Client: The target is the sensor of ECF-type sigma factor from Formosa: MKIRYIILLFTLFTVNIFAQTKDEKIETLKIAYITEKLNLSKTEAQNFWQIYNAFEEKNDAIRDEMRARRKNTDLEALSEAEAKKLLSDMLKSNDERHQLFNKYMADLKATLPAKKIIILKKTEEEFRRKIIEEYKKRHQNDKK
The starting minibinder is: DDDDDDEEDVIEEINKSDDPAIISQLITRLKKLLQRRLNNTDDPADAAAIKFLMEMANELIKQISTTSIETVKEEIELIRIIIGLL

Predicted starting complex, target first:
Amino acid sequence: MKIRYIILLFTLFTVNIFAQTKDEKIETLKIAYITEKLNLSKTEAQNFWQIYNAFEEKNDAIRDEMRARRKNTDLEALSEAEAKKLLSDMLKSNDERHQLFNKYMADLKATLPAKKIIILKKTEEEFRRKIIEEYKKRHQNDKK
Amino acid sequence: DDDDDDEEDVIEEINKSDDPAIISQLITRLKKLLQRRLNNTDDPADAAAIKFLMEMANELIKQISTTSIETVKEEIELIRIIIGLL
Repeated sequence: MKIRYIILLFTLFTVNIFAQTKDEKIETLKIAYITEKLNLSKTEAQNFWQIYNAFEEKNDAIRDEMRARRKNTDLEALSEAEAKKLLSDMLKSNDERHQLFNKYMADLKATLPAKKIIILKKTEEEFRRKIIEEYKKRHQNDKK
Repeated sequence: DDDDDDEEDVIEEINKSDDPAIISQLITRLKKLLQRRLNNTDDPADAAAIKFLMEMANELIKQISTTSIETVKEEIELIRIIIGLL
């Protein structure tokens, strides 16, 4: 991924090129940033993004289920039987997230050197901070 | 039951409303949730981002009667995006 392409993607926040949603623009920038920062080869990038995206999709699904369960629960009307079921489902969801993370690490270890896996966490944090700062700058400019 | 809300739930309620008084009440609730997150955050960069979001919420409350609902919801979308990055 060329650095010029990454710079162009960051400017999309101001011109809405390609009519993407904000979430799609952030995802495109994340892919470009992480691929460049980890110096992923073409083969490494293909395998990594399949693993990364599968993990995020499944993790988001578990989070959405847990959130929906909370929204559909009326605590004042909750019976003891319903409470026992809810606790069991919460424990199941917790186990699912743990197993999902272990599979994710195993899949990454089969594809990337361990050093790149360790750097991934820092790279994700750096990306997050860059996007937040870009939004803060844009917000300040829009007030002018 | 109001103690089990999170920021995403409150933002969804804001997006469903067209009543400025209700939206102002919901933004105030969002600030309380952000304050709780700030109290539990030990990363200085995350804390600075949360403080920025709380200032945005304060400005929206001050301007709710003179700002279009569309503009308020655009600012709330920015808050949602940054919360999702934290």

Consultant: All structures and binding outcomes here come from computational prediction, not measurement.

Client: The first round is G84->N, in the binder's helix 4. What does it do?

Consultant: G84 has no lasting target contact. The variant is predicted to bind better and becomes the reference. N84 makes no steady contact either, and binder E8 loses its salt bridge to target R67, so the contacts leave the gain unexplained.

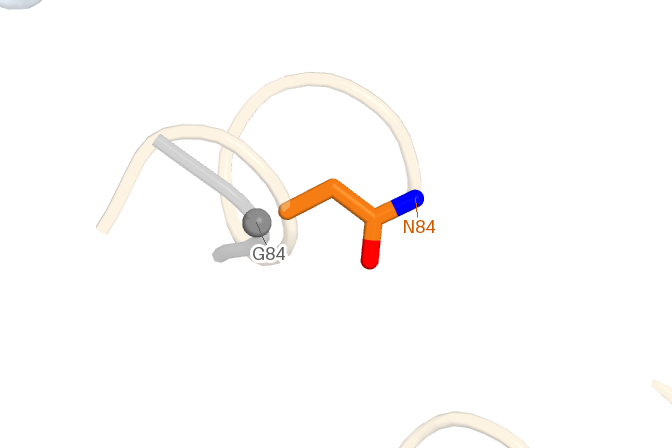
G84->N, with no target residue near enough to draw; close-ups show old side chains gray, new ones orange and target residues blue. Dashes in these pictures mark polar contacts in a single prediction; some don't hold up in repeat predictions, and the text doesn't count them.

Client: What about L78->F with I82->R?

Consultant: In helix 4, L78 rests against target Y135 and H139, and I82 against I132 and Y135. The pair scores far below the reference, with no reliable binding arrangement. Arginine may be poorly tolerated in this hydrophobic patch, though the substitutions are not separated here.

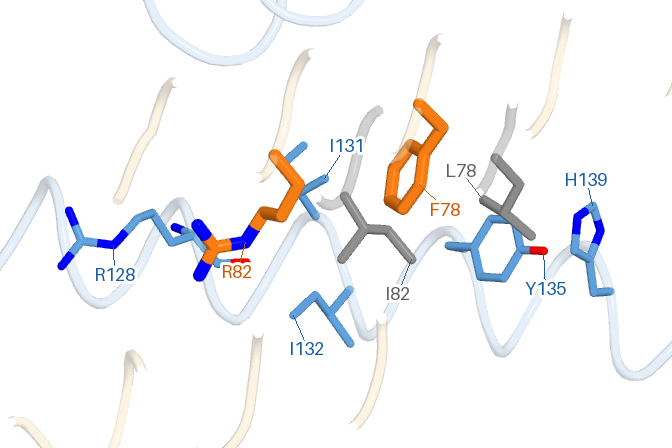
L78->F and I82->R, with target I131, I132, Y135 and H139.

Client: And D4->E, I81->W and L85->F?

Consultant: D4 grazes target R70, I81 meets K22 and Y135, and L85 meets I131 and I132. Predicted binding is worse. The binder shifts: E4 reaches target R70 and L75, W81 lies against I26, F127 and I131, and F85 moves toward K30 and R128. Binder F52 and M56 leave target H139, suggesting that the larger rings displace the interface.

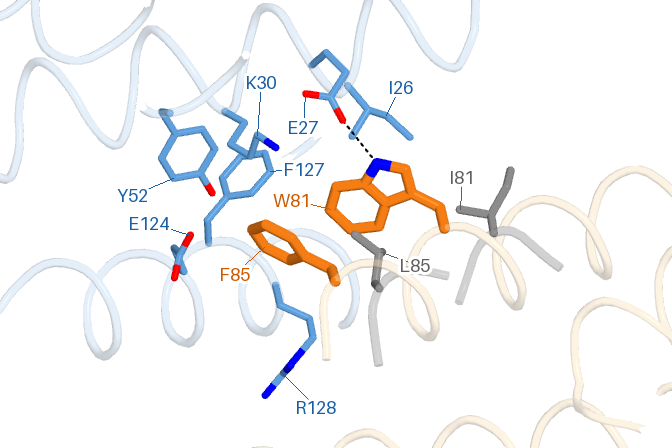
I81->W and L85->F, with target I26, K30, F127 and R128.

Client: What does A45->E do?

Consultant: A45, in helix 3, only brushes target R129. The variant scores about level with the reference, which stays. E45 lies along R129 and forms a salt bridge, but exposed charge pairs often add little, since water competes for them.

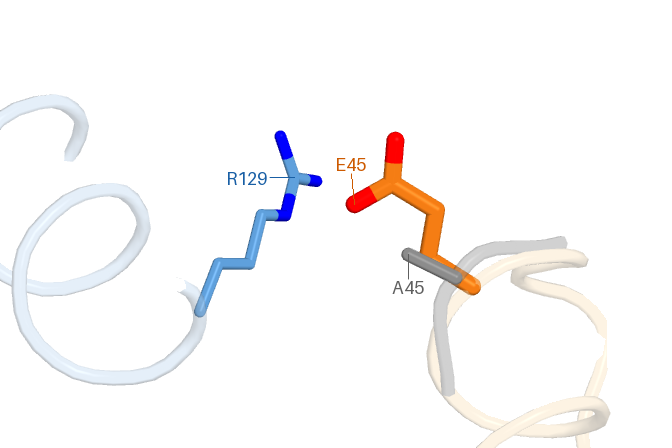
A45->E, with target R129.

Client: How about E59->W?

Consultant: E59, also in helix 3, lightly contacts target K143. This is predicted to bind far worse. W59 just grazes target H139, the binder shifts, and its E75 and L78 lose H139. A bulky ring probably fits this polar edge poorly.

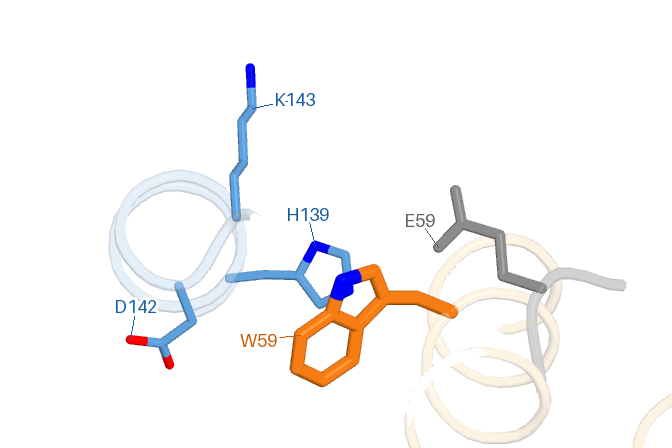
E59->W, with target H139, D142 and K143.

Client: And L78->F alone?

Consultant: L78 sits against target Y135 and H139. The variant scores below the reference. F78 keeps both partners, so the rigid ring may simply fit less well. The steeper fall with I82->R included suggests that arginine did additional harm.

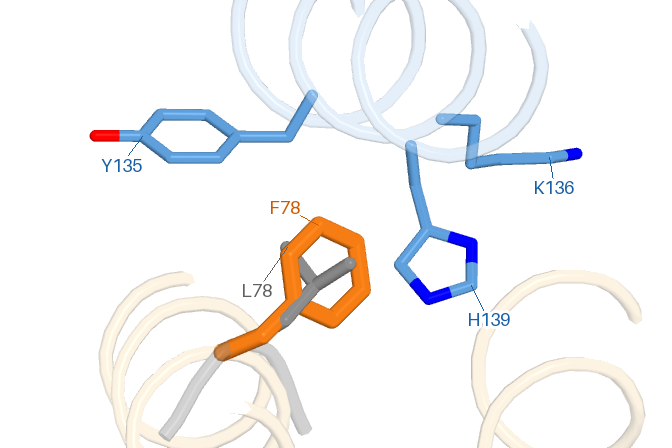
L78->F, with target Y135, K136 and H139.

Client: What about D4->Y, A45->D and R80->H?

Consultant: D4 and A45 skim target R70 and R129 respectively, while R80 forms a salt bridge with target D23. Together they are predicted to bind worse. D45 still only skims R129, and Y4 and H80 hold no contact. Losing the D23 bridge is a plausible cause, though not an isolated one.

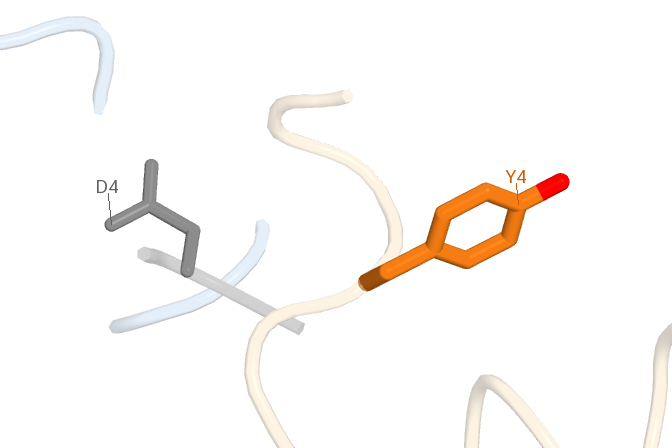
D4->Y, with the old binder overlaid on the new pose and no target residue near enough to draw.

Client: What happens with E75->V?

Consultant: E75, in helix 4, hydrogen-bonds to target H139. The result falls far below the reference, and no dependable pose emerges. Valine cannot make that bond and is less suited to helices; either could matter.

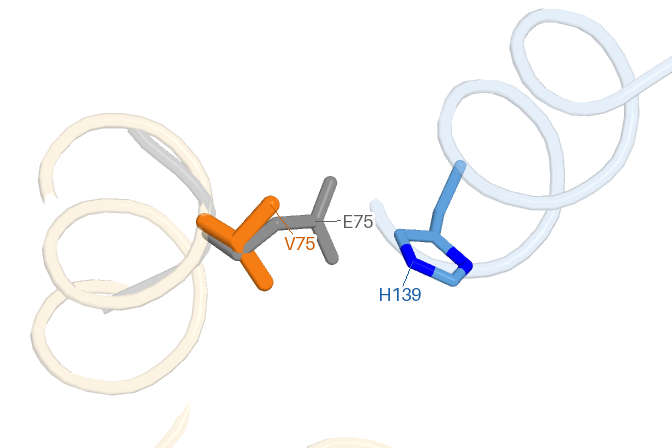
E75->V, overlaid on the earlier design's pose, with target H139.

Client: And A48->S with E77->D?

Consultant: A48, in helix 3, has no stable contact, and E77, in helix 4, grazes target K22. The pair is predicted to bind better and becomes the reference. S48 hydrogen-bonds to target K136, D77 forms a salt bridge with K22, and binder E8 regains target R67. Short polar groups seem well placed for these lysines, though neither substitution can take sole credit.

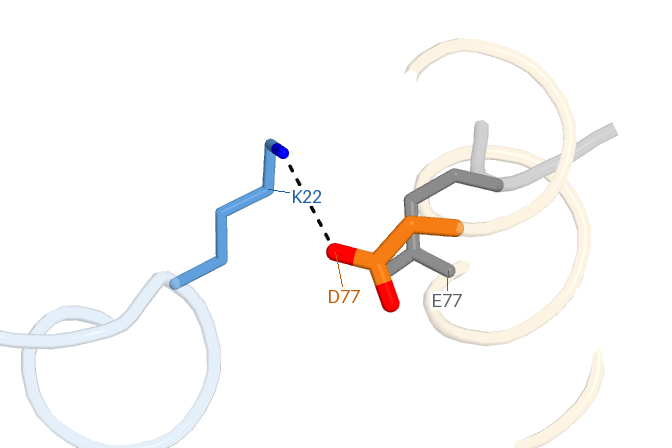
E77->D, with target K22.

Client: What about D4->Q and D46->Y?

Consultant: D4 now has no steady partner, while D46 forms salt bridges with target R128 and R129. This scores above the reference and replaces it. Q4 only brushes target R63, and Y46 brushes R129. Elsewhere, binder E12, A49 and E59 gain target K71, I132 and H139 respectively, so better overall seating may outweigh the lost bridges.

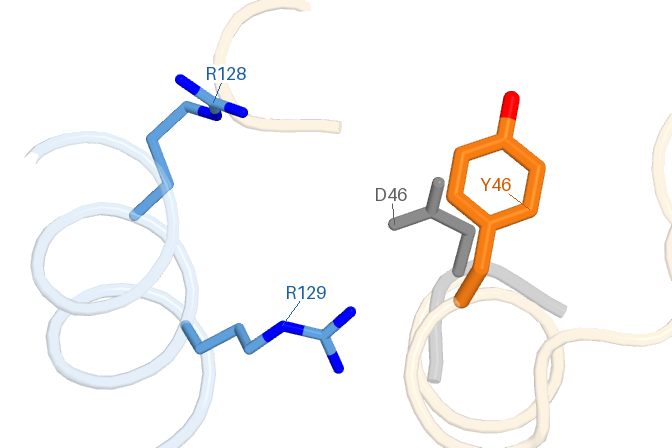
D46->Y, with target R128 and R129.

Client: How do D6->Y, A45->E and L78->K fare?

Consultant: D6, in helix 1, lacks a steady contact, A45 grazes target R129, and L78 leans on Y135. Predicted binding is better, and all three enter the reference. Y6 lies against target R70, E45 pairs with R129, and K78 keeps Y135, perhaps through its flexible carbon chain. Binder D9 and E55 gain bridges to target R70 and K143, while binder D2 and D5 lose R70. A45->E was neutral earlier, so the others may matter more.

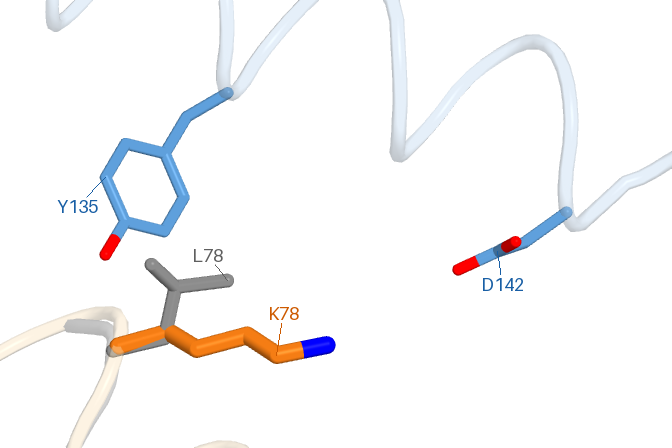
L78->K, with target Y135 and D142.

Client: And Y6->R with D9->F?

Consultant: Y6 rests on target R70, and D9 forms salt bridges with R67, R70 and K71. The variant scores below the reference. Neither new residue holds a contact, and binder E12 loses target R67, although D5 picks up bridges. Removing an acid and adding a base probably clashes with this positive patch.

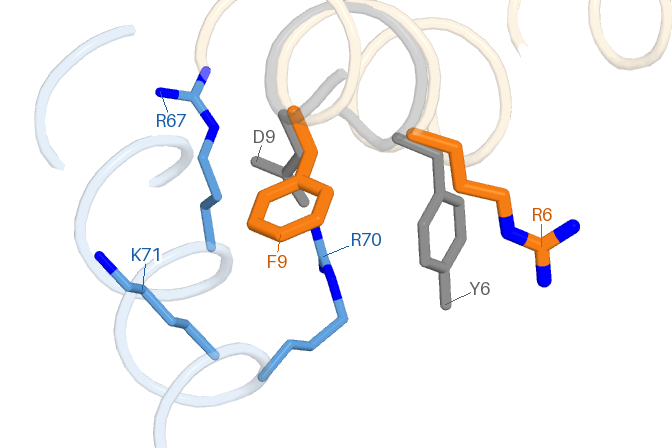
Y6->R and D9->F, with target R67, R70 and K71.

Client: What about Q4->Y with R80->N?

Consultant: Q4 lightly touches target R63, and R80 pairs with D23. This is predicted to bind far worse. Both replacements lack steady partners, and binder D5 and E74 lose bridges to target R63 and K22. The D23 bridge again looks useful, but both rounds removing it also introduce Y4.

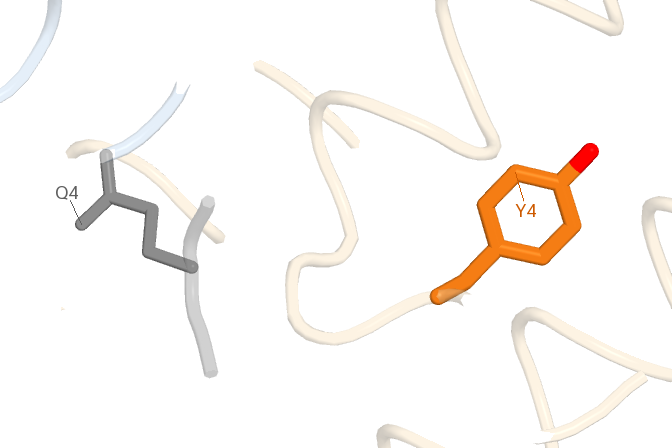
Q4->Y, with the old binder overlaid on the new pose and no target residue near enough to draw.

Client: And D1->E with I81->N?

Consultant: D1, at the binder's tip, has no lasting contact; I81 nestles against target K22, I26 and Y135. The pair scores far below the reference. E1 reaches target R63 and R97, and N81 hydrogen-bonds to Y135 but leaves K22 and I26. Binder E8 and D9 also lose salt bridges. Lost hydrophobic packing is the likeliest cause, though unproven.

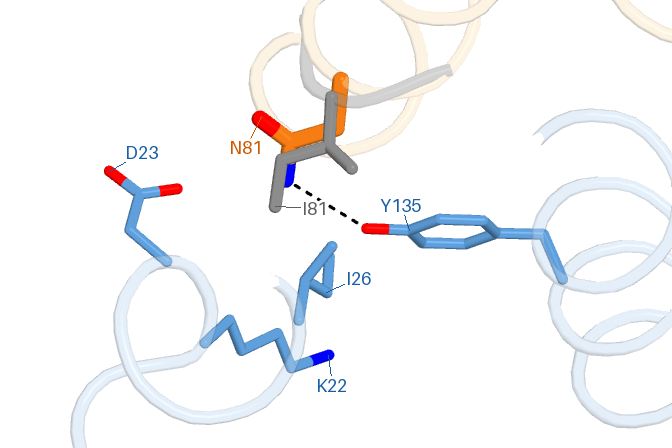
I81->N, with target K22, D23, I26 and Y135.

Client: What does F52->W do?

Consultant: F52, in helix 3, lies against target Y135, K136 and H139. Tryptophan is predicted to bind worse. It keeps those partners, but binder A49, E55 and E59 lose target I132, K143 and H139 respectively. The larger ring may prop the helix away.

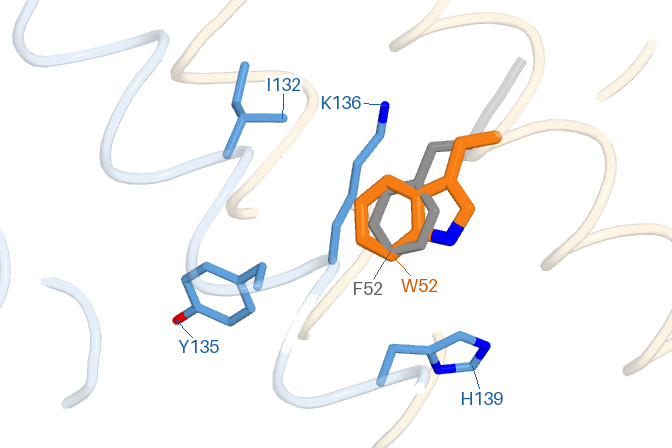
F52->W, with target I132, Y135, K136 and H139.

Client: How about D9->Q?

Consultant: D9 bridges to target R67, R70 and K71. The variant scores below the reference. Q9 merely grazes K71, and binder Y6 and E12 lose target R70 and R67, despite new bridges elsewhere. This lone substitution suggests that negative charge at position 9 anchors helix 1.

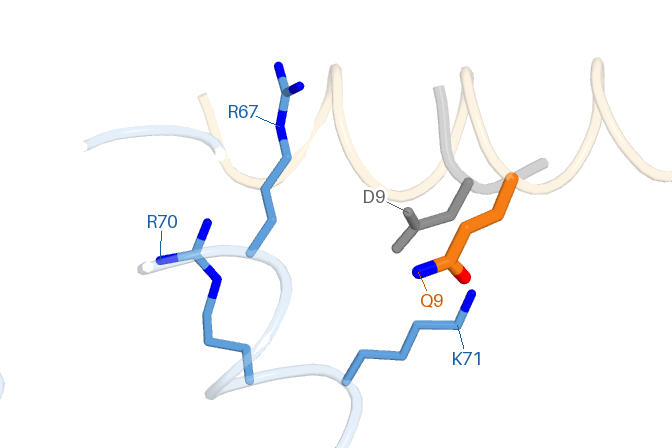
D9->Q, with target R67, R70 and K71.

Client: And Q4->D with E45->D?

Consultant: Q4 brushes target R63, while E45 both lies along R129 and pairs with its charge. Predicted binding is worse. D4 has no steady partner, and D45 keeps the bridge without the packing. Binder I81 and L85 also lose target I26 and I132. The shorter side chains may seat the binder less well, but their effects cannot be separated.

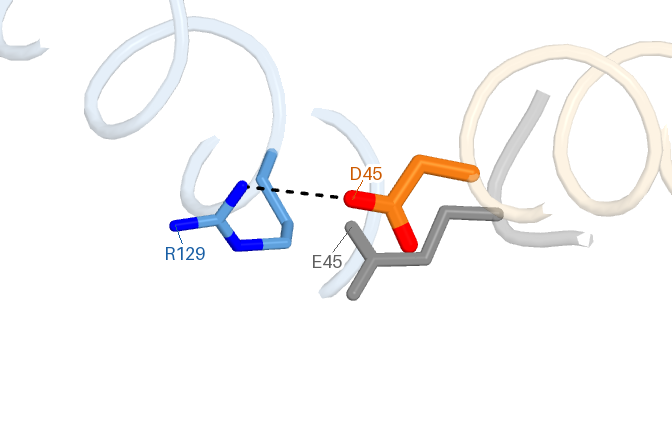
E45->D, with target R129.

Client: Which design is best overall?

Consultant: The standing reference, predicted to bind far better than the start, carries D4->Q, D6->Y, A45->E, D46->Y, A48->S, E77->D, L78->K and G84->N. Its sequence is: DDDQDYEEDVIEEINKSDDPAIISQLITRLKKLLQRRLNNTDDPEYASAIKFLMEMANELIKQISTTSIETVKEEIDKIRIIINLL

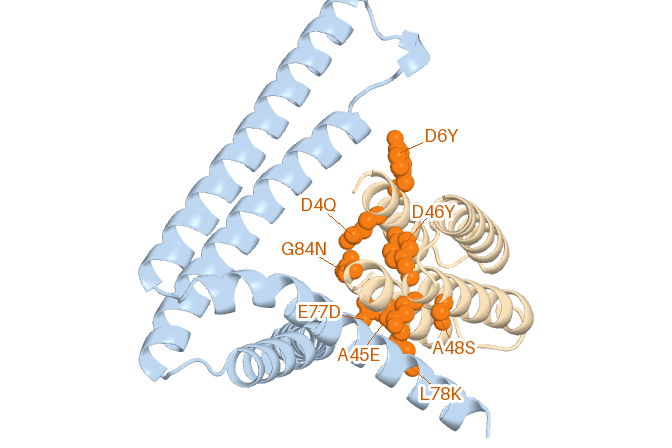
The final complex, with the target pale blue, the binder pale orange and side chains differing from the start as orange spheres.

Client: What does this target want from a binder?

Consultant: The predictions favor a snug hydrophobic center surrounded by complementary charges. Binder F52, I81, I82 and L85 cover target I26, I131, I132, Y135 and H139. Helix 1 needs acids, especially D9, alongside D5, E8 and E12, facing target R63, R67, R70 and K71, with Y6 resting on R70.

At the rim, the favored design sets E45 against target R129, S48 against K136, E55 and E59 against K143, E74 and D77 against K22, and R80 against D23. Much of that evidence comes from combined substitutions.

The predictions argue against bigger rings at 52, 59 and 78, valine at 75 and loss of charge at 9. Less certainly, they disfavor bulky rings at 81 and 85, and polar or charged side chains at 81 and 82.